Improving a nanobody against a four-helix bundle protein

The target is a four-helix bundle protein from an Omnitrophica bacterium: MKVKDYKDLKIWQKGIEIADKIYTITDDFPKSELYGLTSQMRRAAVSVPSNIAEGFVRHYTKEYTQFLRLSLGSCAELETQLIISDKRKYVKNKKIEELIEDLNHEMRMLMSLVNSLSRDTSPESRGTNK

The starting nanobody, numbered sequentially like the target, is: EVQLQASGGGLVQAGGSLRLSCAASGSDFTSEYMAWYRQSPGKERELVAKSFPFRSDYADSVKGRFTISNDAAKNTVDLQMNSLKPEDTAVYYCNALDMSDSVSSDDDADVWGQGTQVTVSS

Co-folded model of the target and the binder:
């Protein structure tokens, strides 16, 4: 399928799906977390598809790659927050497992794309694609 | 599972043109990333061109002569090669990423096509 804009990207679509699930799951968090973990998790979750979209509309490969790295970082932050939520027993175990699996798939897609976009067009690359 | 098949190689005189095509089949072909590589005898495989949505990068040795494009409707990525030189002689390979759920985090997402020979005579 031809990609016409960032809404056609699988990484963006998965990011939106994850963010929606985070809003649903955090609706059940204690009110004491409203400006704590709830707010932080929602920000991290929204950042995933937001950074993908922002990187997509940039002109340069390095800019796109950098924003994808920001999305990957937000995924890692969100996974950490999910683990904390599980230890606090804010979330039913089955919902946590599904969301972590979704997040790991998102991170795999992001990581693969970043690695491929970072490959140097130079004849010799010493694995120092910084 | 994505499978790639490159075609369009052949023999051409210096200064001529060829168009390579890489057809994708299988589970989910995506134009989020595609690339062409080449390998000359006795040399390492080198990245020639890479394409991702609305952007393309080229090796310096082919910039201005080669153009990568994709046609998501046909599930192909093409490499238009103009002003060919004898040093462009190589086996050309296409590459894409498998973005499906079936690829585990430990697996290499890279998918490679069979090569197609390009020979440029002086």
């Amino acid at each position: 399928m031809k990609v016409k804009d960032y809404k056609d990207l699988k990484i963006w679509q998965k990011g939106i799906e994850i963010a929606d699930k985070i809003y649903t799951i955090t609706d059940d968090f204690p009110k004491s977390e409203l400006y704590g973990l709830t707010s932080q998790m929602r920000r991290a979750a929204v950042s995933v598809p937001s950074n993908i979209a922002e990187g997509f509309v940039r002109h340069y490969t390095k800019e796109y790659t950098q924003f994808l790295r920001l999305s990957l970082g937000s995924c890692a932050e969100l996974e950490t927050q999910l683990i904390i939520s599980d230890k606090r027993k804010y979330v039913k175990n089955k919902k946590i497992e599904e969301l972590i699996e979704d997040l790991n798939h998102e991170m795999r897609m992001l990581m693969s794309l970043v690695n491929s976009l970072s490959r140097d067009t130079s004849p010799e690359s010493r694995g120092t694609n910084k | 599972e994505v499978q790639l098949q490159a075609s369009g190689g052949g023999l051409v005189q210096a200064g001529g043109s060829l168009r390579l095509s890489c057809a994708a089949s299988g589970s989910d072909f995506t134009s989020e990333y595609m690339a062409w590589y080449r390998q000359s005898p006795g040399k390492e495989r080198e990245l020639v061109a890479k394409s991702f949505p609305f952007r393309s990068d080229y090796a310096d040795s082919v910039k201005g002569r080669f153009t990568i494009s994709n046609d998501a409707a046909k599930n192909t990525v093409d490499l238009q090669m103009n002003s060919l030189k004898p040093e462009d002689t190589a086996v050309y390979y296409c590459n894409a990423l498998d973005m499906s759920d079936s690829v585990s985090s430990d697996d290499d997402a890279d998918v490679w096509g069979q090569g197609t020979q390009v020979t440029v005579s002086s």

All structures and binding effects here are computed, not measured, and may be mistaken.

Trial 1, F54Y+A59V+D98P, is predicted to weaken binding greatly. In the parent sequence, Phe54 of CDR2 rests against target Lys4 and Phe56, Ala59 grazes target Thr121, and Asp98 of CDR3 has no stable partner. The variant has no reliable modelled placement, so the loss cannot be traced to one substitution, and the parent is kept.

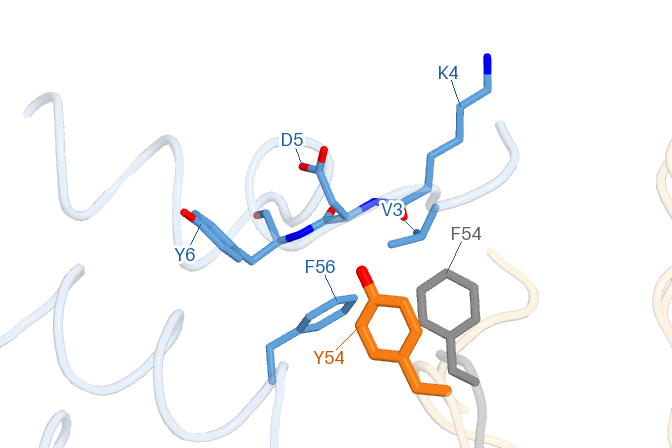
F54Y is overlaid on the parent's pose near target Lys4 and Phe56, with the old side chain gray, the new one orange and target residues blue. In every panel, a dashed line is a polar contact in that particular model; the discussion ignores those that don't recur across predictions.

Trial 2, F54I+S105P, leaves predicted binding about the same. Ile54 keeps the contact with target Phe56 but loses Lys4, while Pro105 in CDR3 lies against target Arg108, which serine only brushed. An aromatic ring appears dispensable at position 54, but neither substitution is adopted here.

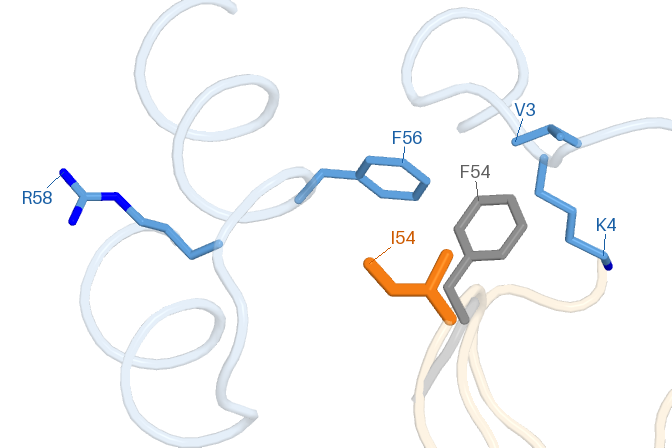
F54I is shown with target Val3, Lys4, Phe56 and Arg58.

Trial 3, M99F+S105P, gives a far poorer predicted binder. The parent's Met99 in CDR3 touches target Met109, but the variant cannot be placed with confidence and is dropped. Since S105P was tolerated alongside F54I, the rigid ring at position 99 is the likelier difficulty in this background.

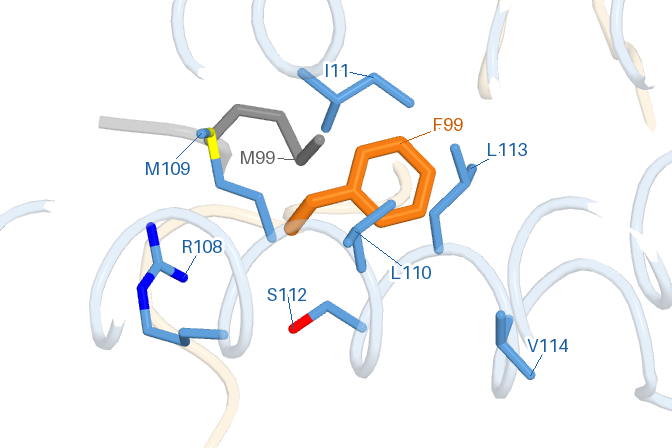
M99F is overlaid on the parent's pose near target Ile11, Met109 and Leu113.

In trial 4, F29M+V103F, the predicted effect is neutral. Position 29 in CDR1 loses a marginal contact with target Met1. Phe103 leans on target Arg108 as valine did, but without the backbone hydrogen bond. The larger side chain finds no new partner, and the parent stands.

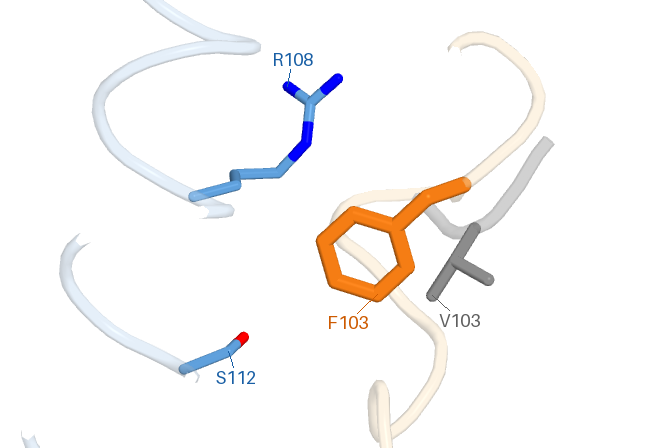
V103F is shown with target Arg108 and Ser112.

Trial 5, D98H alone, is predicted to weaken binding severely and is discarded. Asp98 has no lasting contact with the target, yet the histidine variant has no dependable pose. Contacts do not explain this. Aspartate may help shape CDR3, or its charge may suit the nearby target Arg108.

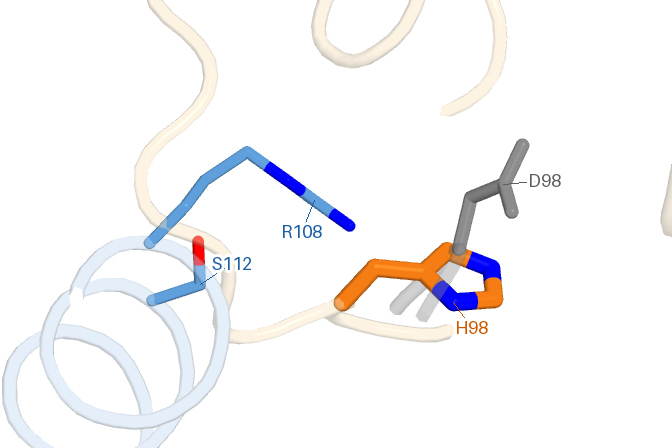
D98H is overlaid on the parent's pose near target Arg108 and Ser112.

Trial 6, P53A+M99F+S105P, is predicted to strengthen binding and becomes the parent sequence. Pro53 in CDR2 sat against target Val3 and Phe56. Ala53 touches Phe56 and Tyr64 and forms a backbone hydrogen bond to target Lys2. Phe99 extends beyond target Met109 to Lys10, Ile11 and Ser112, and Pro105 meets target His105 while its backbone bonds to Arg108.

Only P53A separates this variant from trial 3, so it makes the difference in this combination. Removing proline frees a backbone NH and relaxes the loop, which may let the nanobody settle where Phe99 fits. A substitution's value can depend on changes in another loop.

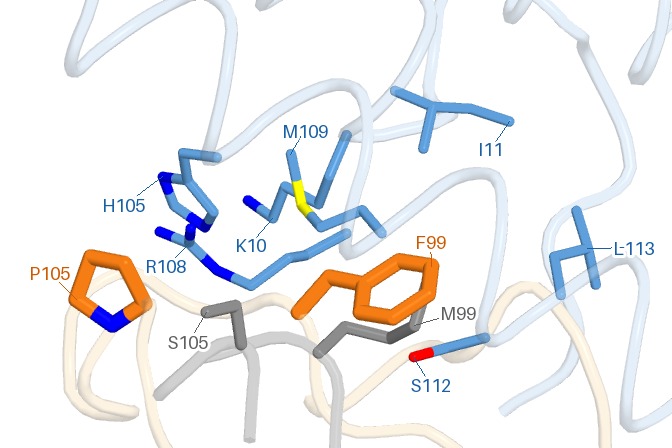
M99F and S105P are shown with target Lys10, Ile11, His105, Arg108 and Met109.

The predicted effect of trial 7, R55Y+F99Y, is negative. Tyr55 in CDR2 still covers target His59, Tyr60 and Thr61 and adds Tyr64, but loses arginine's hydrogen bonds to His59 and Thr61. Tyr99 gives up target Ile11 and Ser112, perhaps because its hydroxyl suits this largely nonpolar patch poorly. Either change could be responsible, and neither is kept.

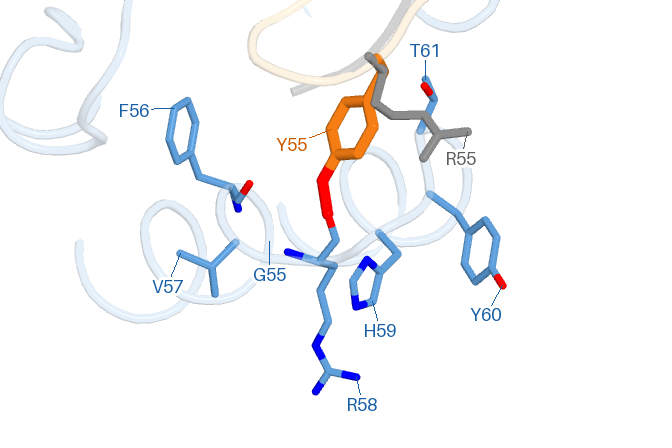
R55Y is shown with target Phe56, His59, Tyr60 and Thr61.

Trial 8, A53D+S56Q+S100Y, is a much poorer predicted binder, with no trustworthy pose, and is set aside. The nanobody's Ser56 and Ser100 contributed little contact, whereas Ala53 lay against target Phe56 and Tyr64. A charge beside those rings could be costly, though the three substitutions cannot be separated.

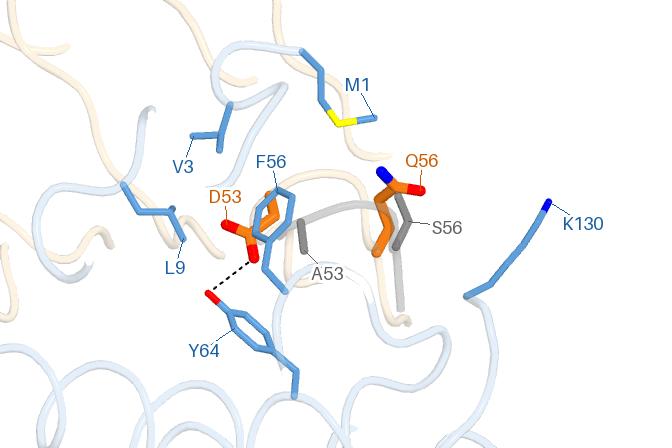
A53D and S56Q are shown with target Val3, Leu9, Phe56 and Tyr64.

Trial 9, R55I+N95W, is also predicted to weaken binding sharply, leaving the parent in place. Isoleucine lacks the reach and hydrogen-bonding groups of Arg55, and tryptophan adds considerable bulk at the base of CDR3, where Asn95 just reached target Arg119. With no credible model of the complex, both explanations remain guesses.

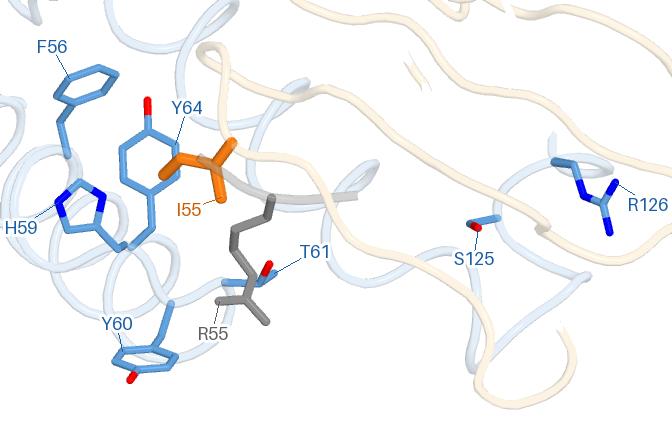
R55I is shown with target Phe56, His59, Tyr60, Thr61 and Tyr64.

Trial 10, S31A+A53F, has a negative predicted effect and is not retained. Position 31 in CDR1 loses its backbone hydrogen bonds to target Met1 and Val3. Phe53 touches target Val3 and Phe56 but gives up the Lys2 bond and the Tyr64 contact, and the neighboring Phe54 leaves target Phe56. The extra ring may crowd this corner.

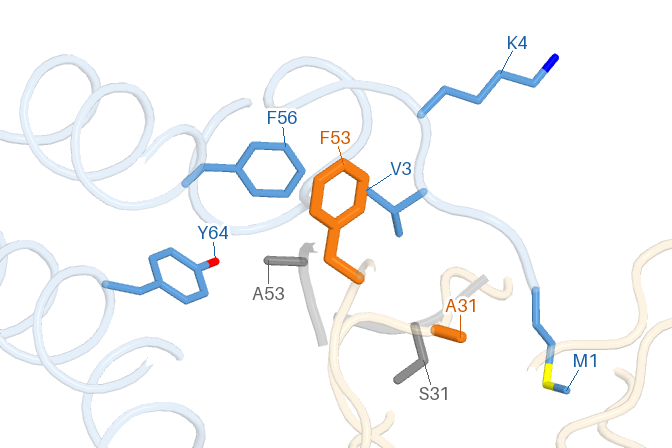
A53F and S31A are shown with target Met1, Val3, Phe56 and Tyr64.

Trial 11, F52T+F54I, yields a better predicted binder, and both substitutions enter the parent sequence. Thr52 keeps target Tyr64 and Leu117 while releasing Thr61, and Ile54 keeps target Phe56 while releasing Val57. Elsewhere some contacts lapse, including a salt bridge from Asp106 to target Arg108, but the nanobody's Glu32, Tyr33 and Leu47 gain contacts with target Lys10, Leu113 and Arg119, respectively. Trimming two rings from CDR2 may let the surrounding surface sit more snugly, although neither change is tested alone.

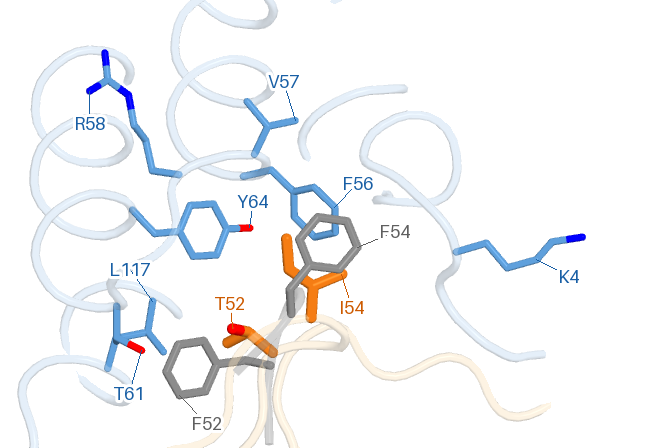
F52T and F54I are shown with target Phe56, Thr61, Tyr64 and Leu117.

Trial 12, P105T, is predicted to weaken binding, so proline stays. Pro105 only skims target Arg108 in this parent, and threonine makes no stable contact. Yet the pose shifts, and the nanobody's Tyr33 loses target Leu113 and Leu117. Proline's value here may lie in restraining CDR3.

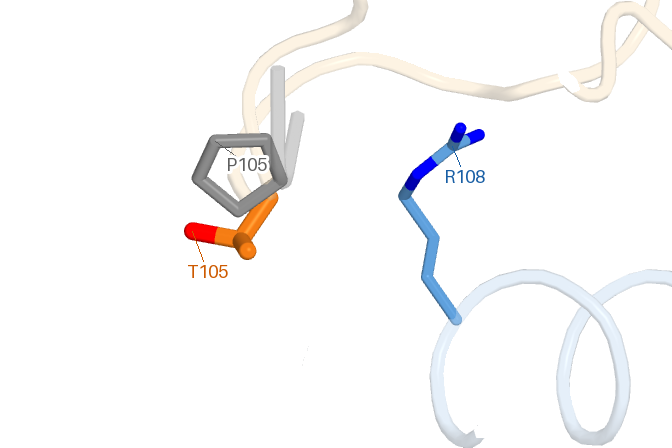
P105T is shown with target Arg108.

Trial 13, S104N, makes no appreciable difference to predicted binding and is not adopted. Neither small polar side chain engages the target at this CDR3 position, consistent with an exposed site that tolerates such an exchange.

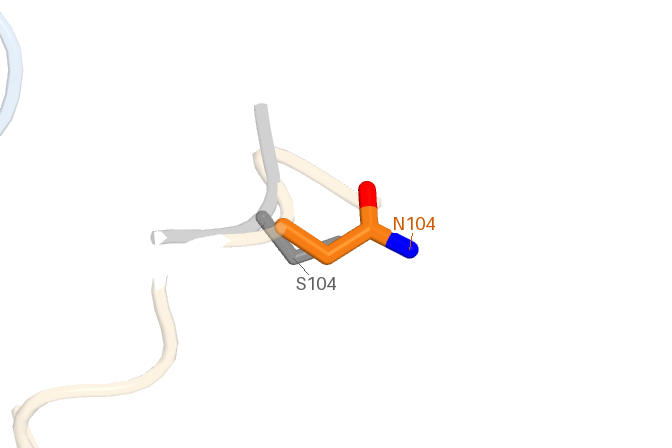
S104N is shown with no target residue close enough to be drawn.

Trial 14, A109F, is predicted to strengthen binding and joins the parent sequence. Ala109 in CDR3 scarcely reached target Ser112. Phenylalanine lies against target Arg108 and Met109, and the nanobody's Phe99 gains target Leu113. This single substitution earns the credit, probably because a ring can cover both the long arginine side chain and the nonpolar methionine.

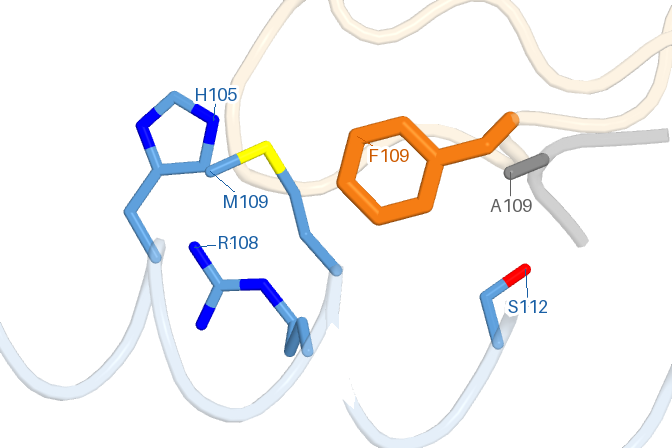
A109F is shown with target His105, Arg108, Met109 and Ser112.

Trial 15, T30S+R55G+F99L, produces a poorer predicted binder and is dropped. Ser30 adds only a faint contact with target Lys10. Gly55 loses arginine's hydrogen bonds to the backbone of target Phe56 and Arg58, along with its contacts from His59 to Tyr64. Leu99 keeps target Lys10 and Met109 but misses Ile11 and Leu113. The pose shifts and Ile54 takes over some of arginine's partners, apparently without making up the loss.

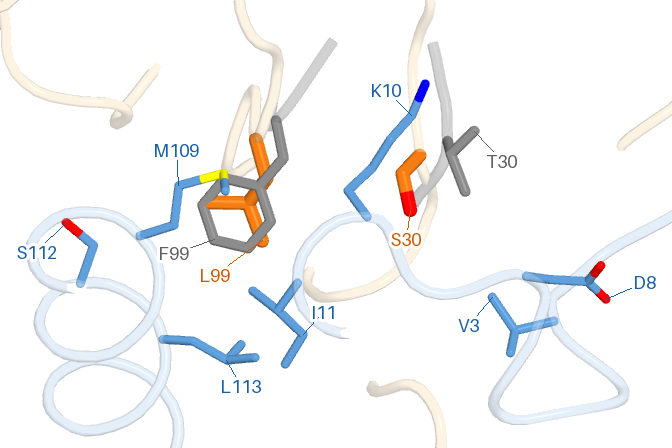
F99L and T30S are shown with target Lys10, Ile11, Met109 and Leu113.

For trial 16, F99Q, the predicted effect is strongly negative, and phenylalanine remains. Glutamine touches target Lys10 and hydrogen-bonds to the backbone of Met109, but abandons Ile11 and Leu113. The nanobody's Glu32 also loses its hold on target Lys10. One new hydrogen bond seems a poor exchange for covering this hydrophobic patch.

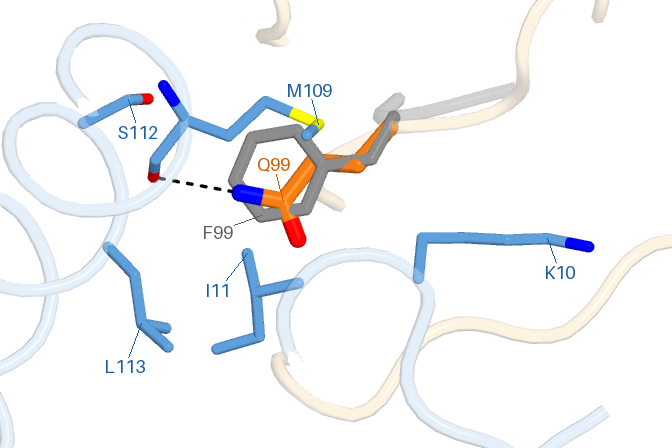
F99Q is shown with target Lys10, Ile11, Met109 and Leu113.

Trial 17, S31L+R55G+F99L, is predicted to weaken binding and is not kept. Leu31 settles against target Met1, which serine only grazed, but Gly55 again has no partner and Leu99 retains only target Met109. The resemblance to trial 15 implicates the shared R55G+F99L pair without separating the two.

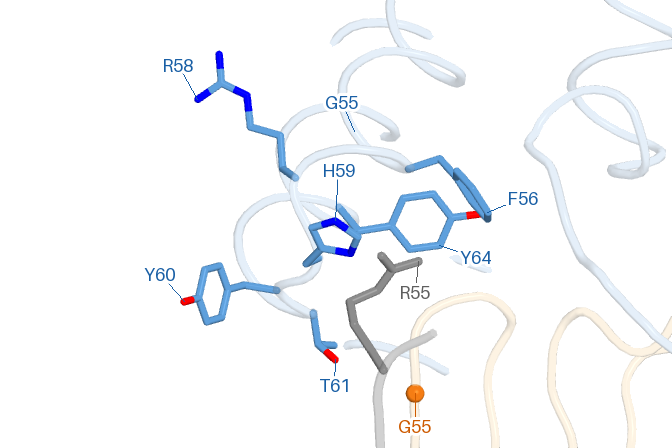
R55G is shown with target Phe56, Arg58, His59, Tyr60, Thr61 and Tyr64.

The best design overall comes from trial 14. It carries F52T+P53A+F54I+M99F+S105P+A109F and is a far better predicted binder than the start, with a confidently modelled interface.

Its sequence is: EVQLQASGGGLVQAGGSLRLSCAASGSDFTSEYMAWYRQSPGKERELVAKSTAIRSDYADSVKGRFTISNDAAKNTVDLQMNSLKPEDTAVYYCNALDFSDSVSPDDDFDVWGQGTQVTVSS

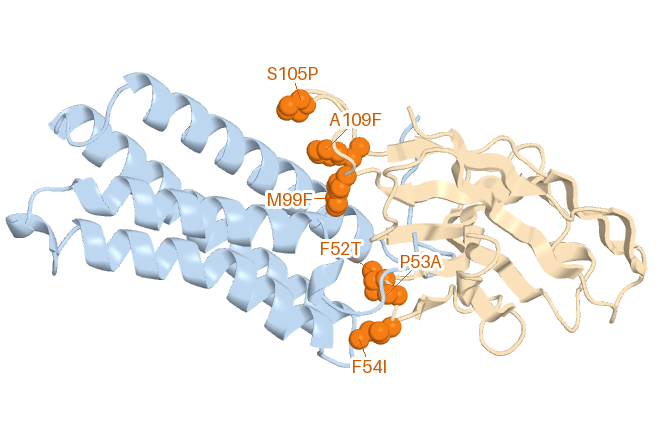
The final complex is shown with the target pale blue, the nanobody pale orange and the side chains that differ from the start as orange spheres.

Against this target, the predictions favor nonpolar rings in CDR3: Phe99 over target Ile11, Met109 and Leu113, and Phe109 over target Arg108 and Met109, with Pro105 probably steadying the loop. In CDR2 they favor compact side chains at positions 52 to 54, facing target Val3, Phe56, Tyr64 and Leu117, followed by the long Arg55, which bonds to the backbone of target Phe56 and Arg58. The best design also preserves Glu32 at target Lys10, Tyr33 along target Leu113, Ser116 and Leu117, Lys50 bonded to the backbone of target Leu117 and Arg119, and Asp57 bonded to target Thr61.

The predictions argue against a polar side chain at nanobody position 99, against pairing Phe99 with Pro53, and against histidine in place of Asp98 or threonine in place of Pro105, however little those two residues touch the target. More tentatively, since these changes came only in combination, they disfavor replacing Arg55 or putting bulk or charge at position 53.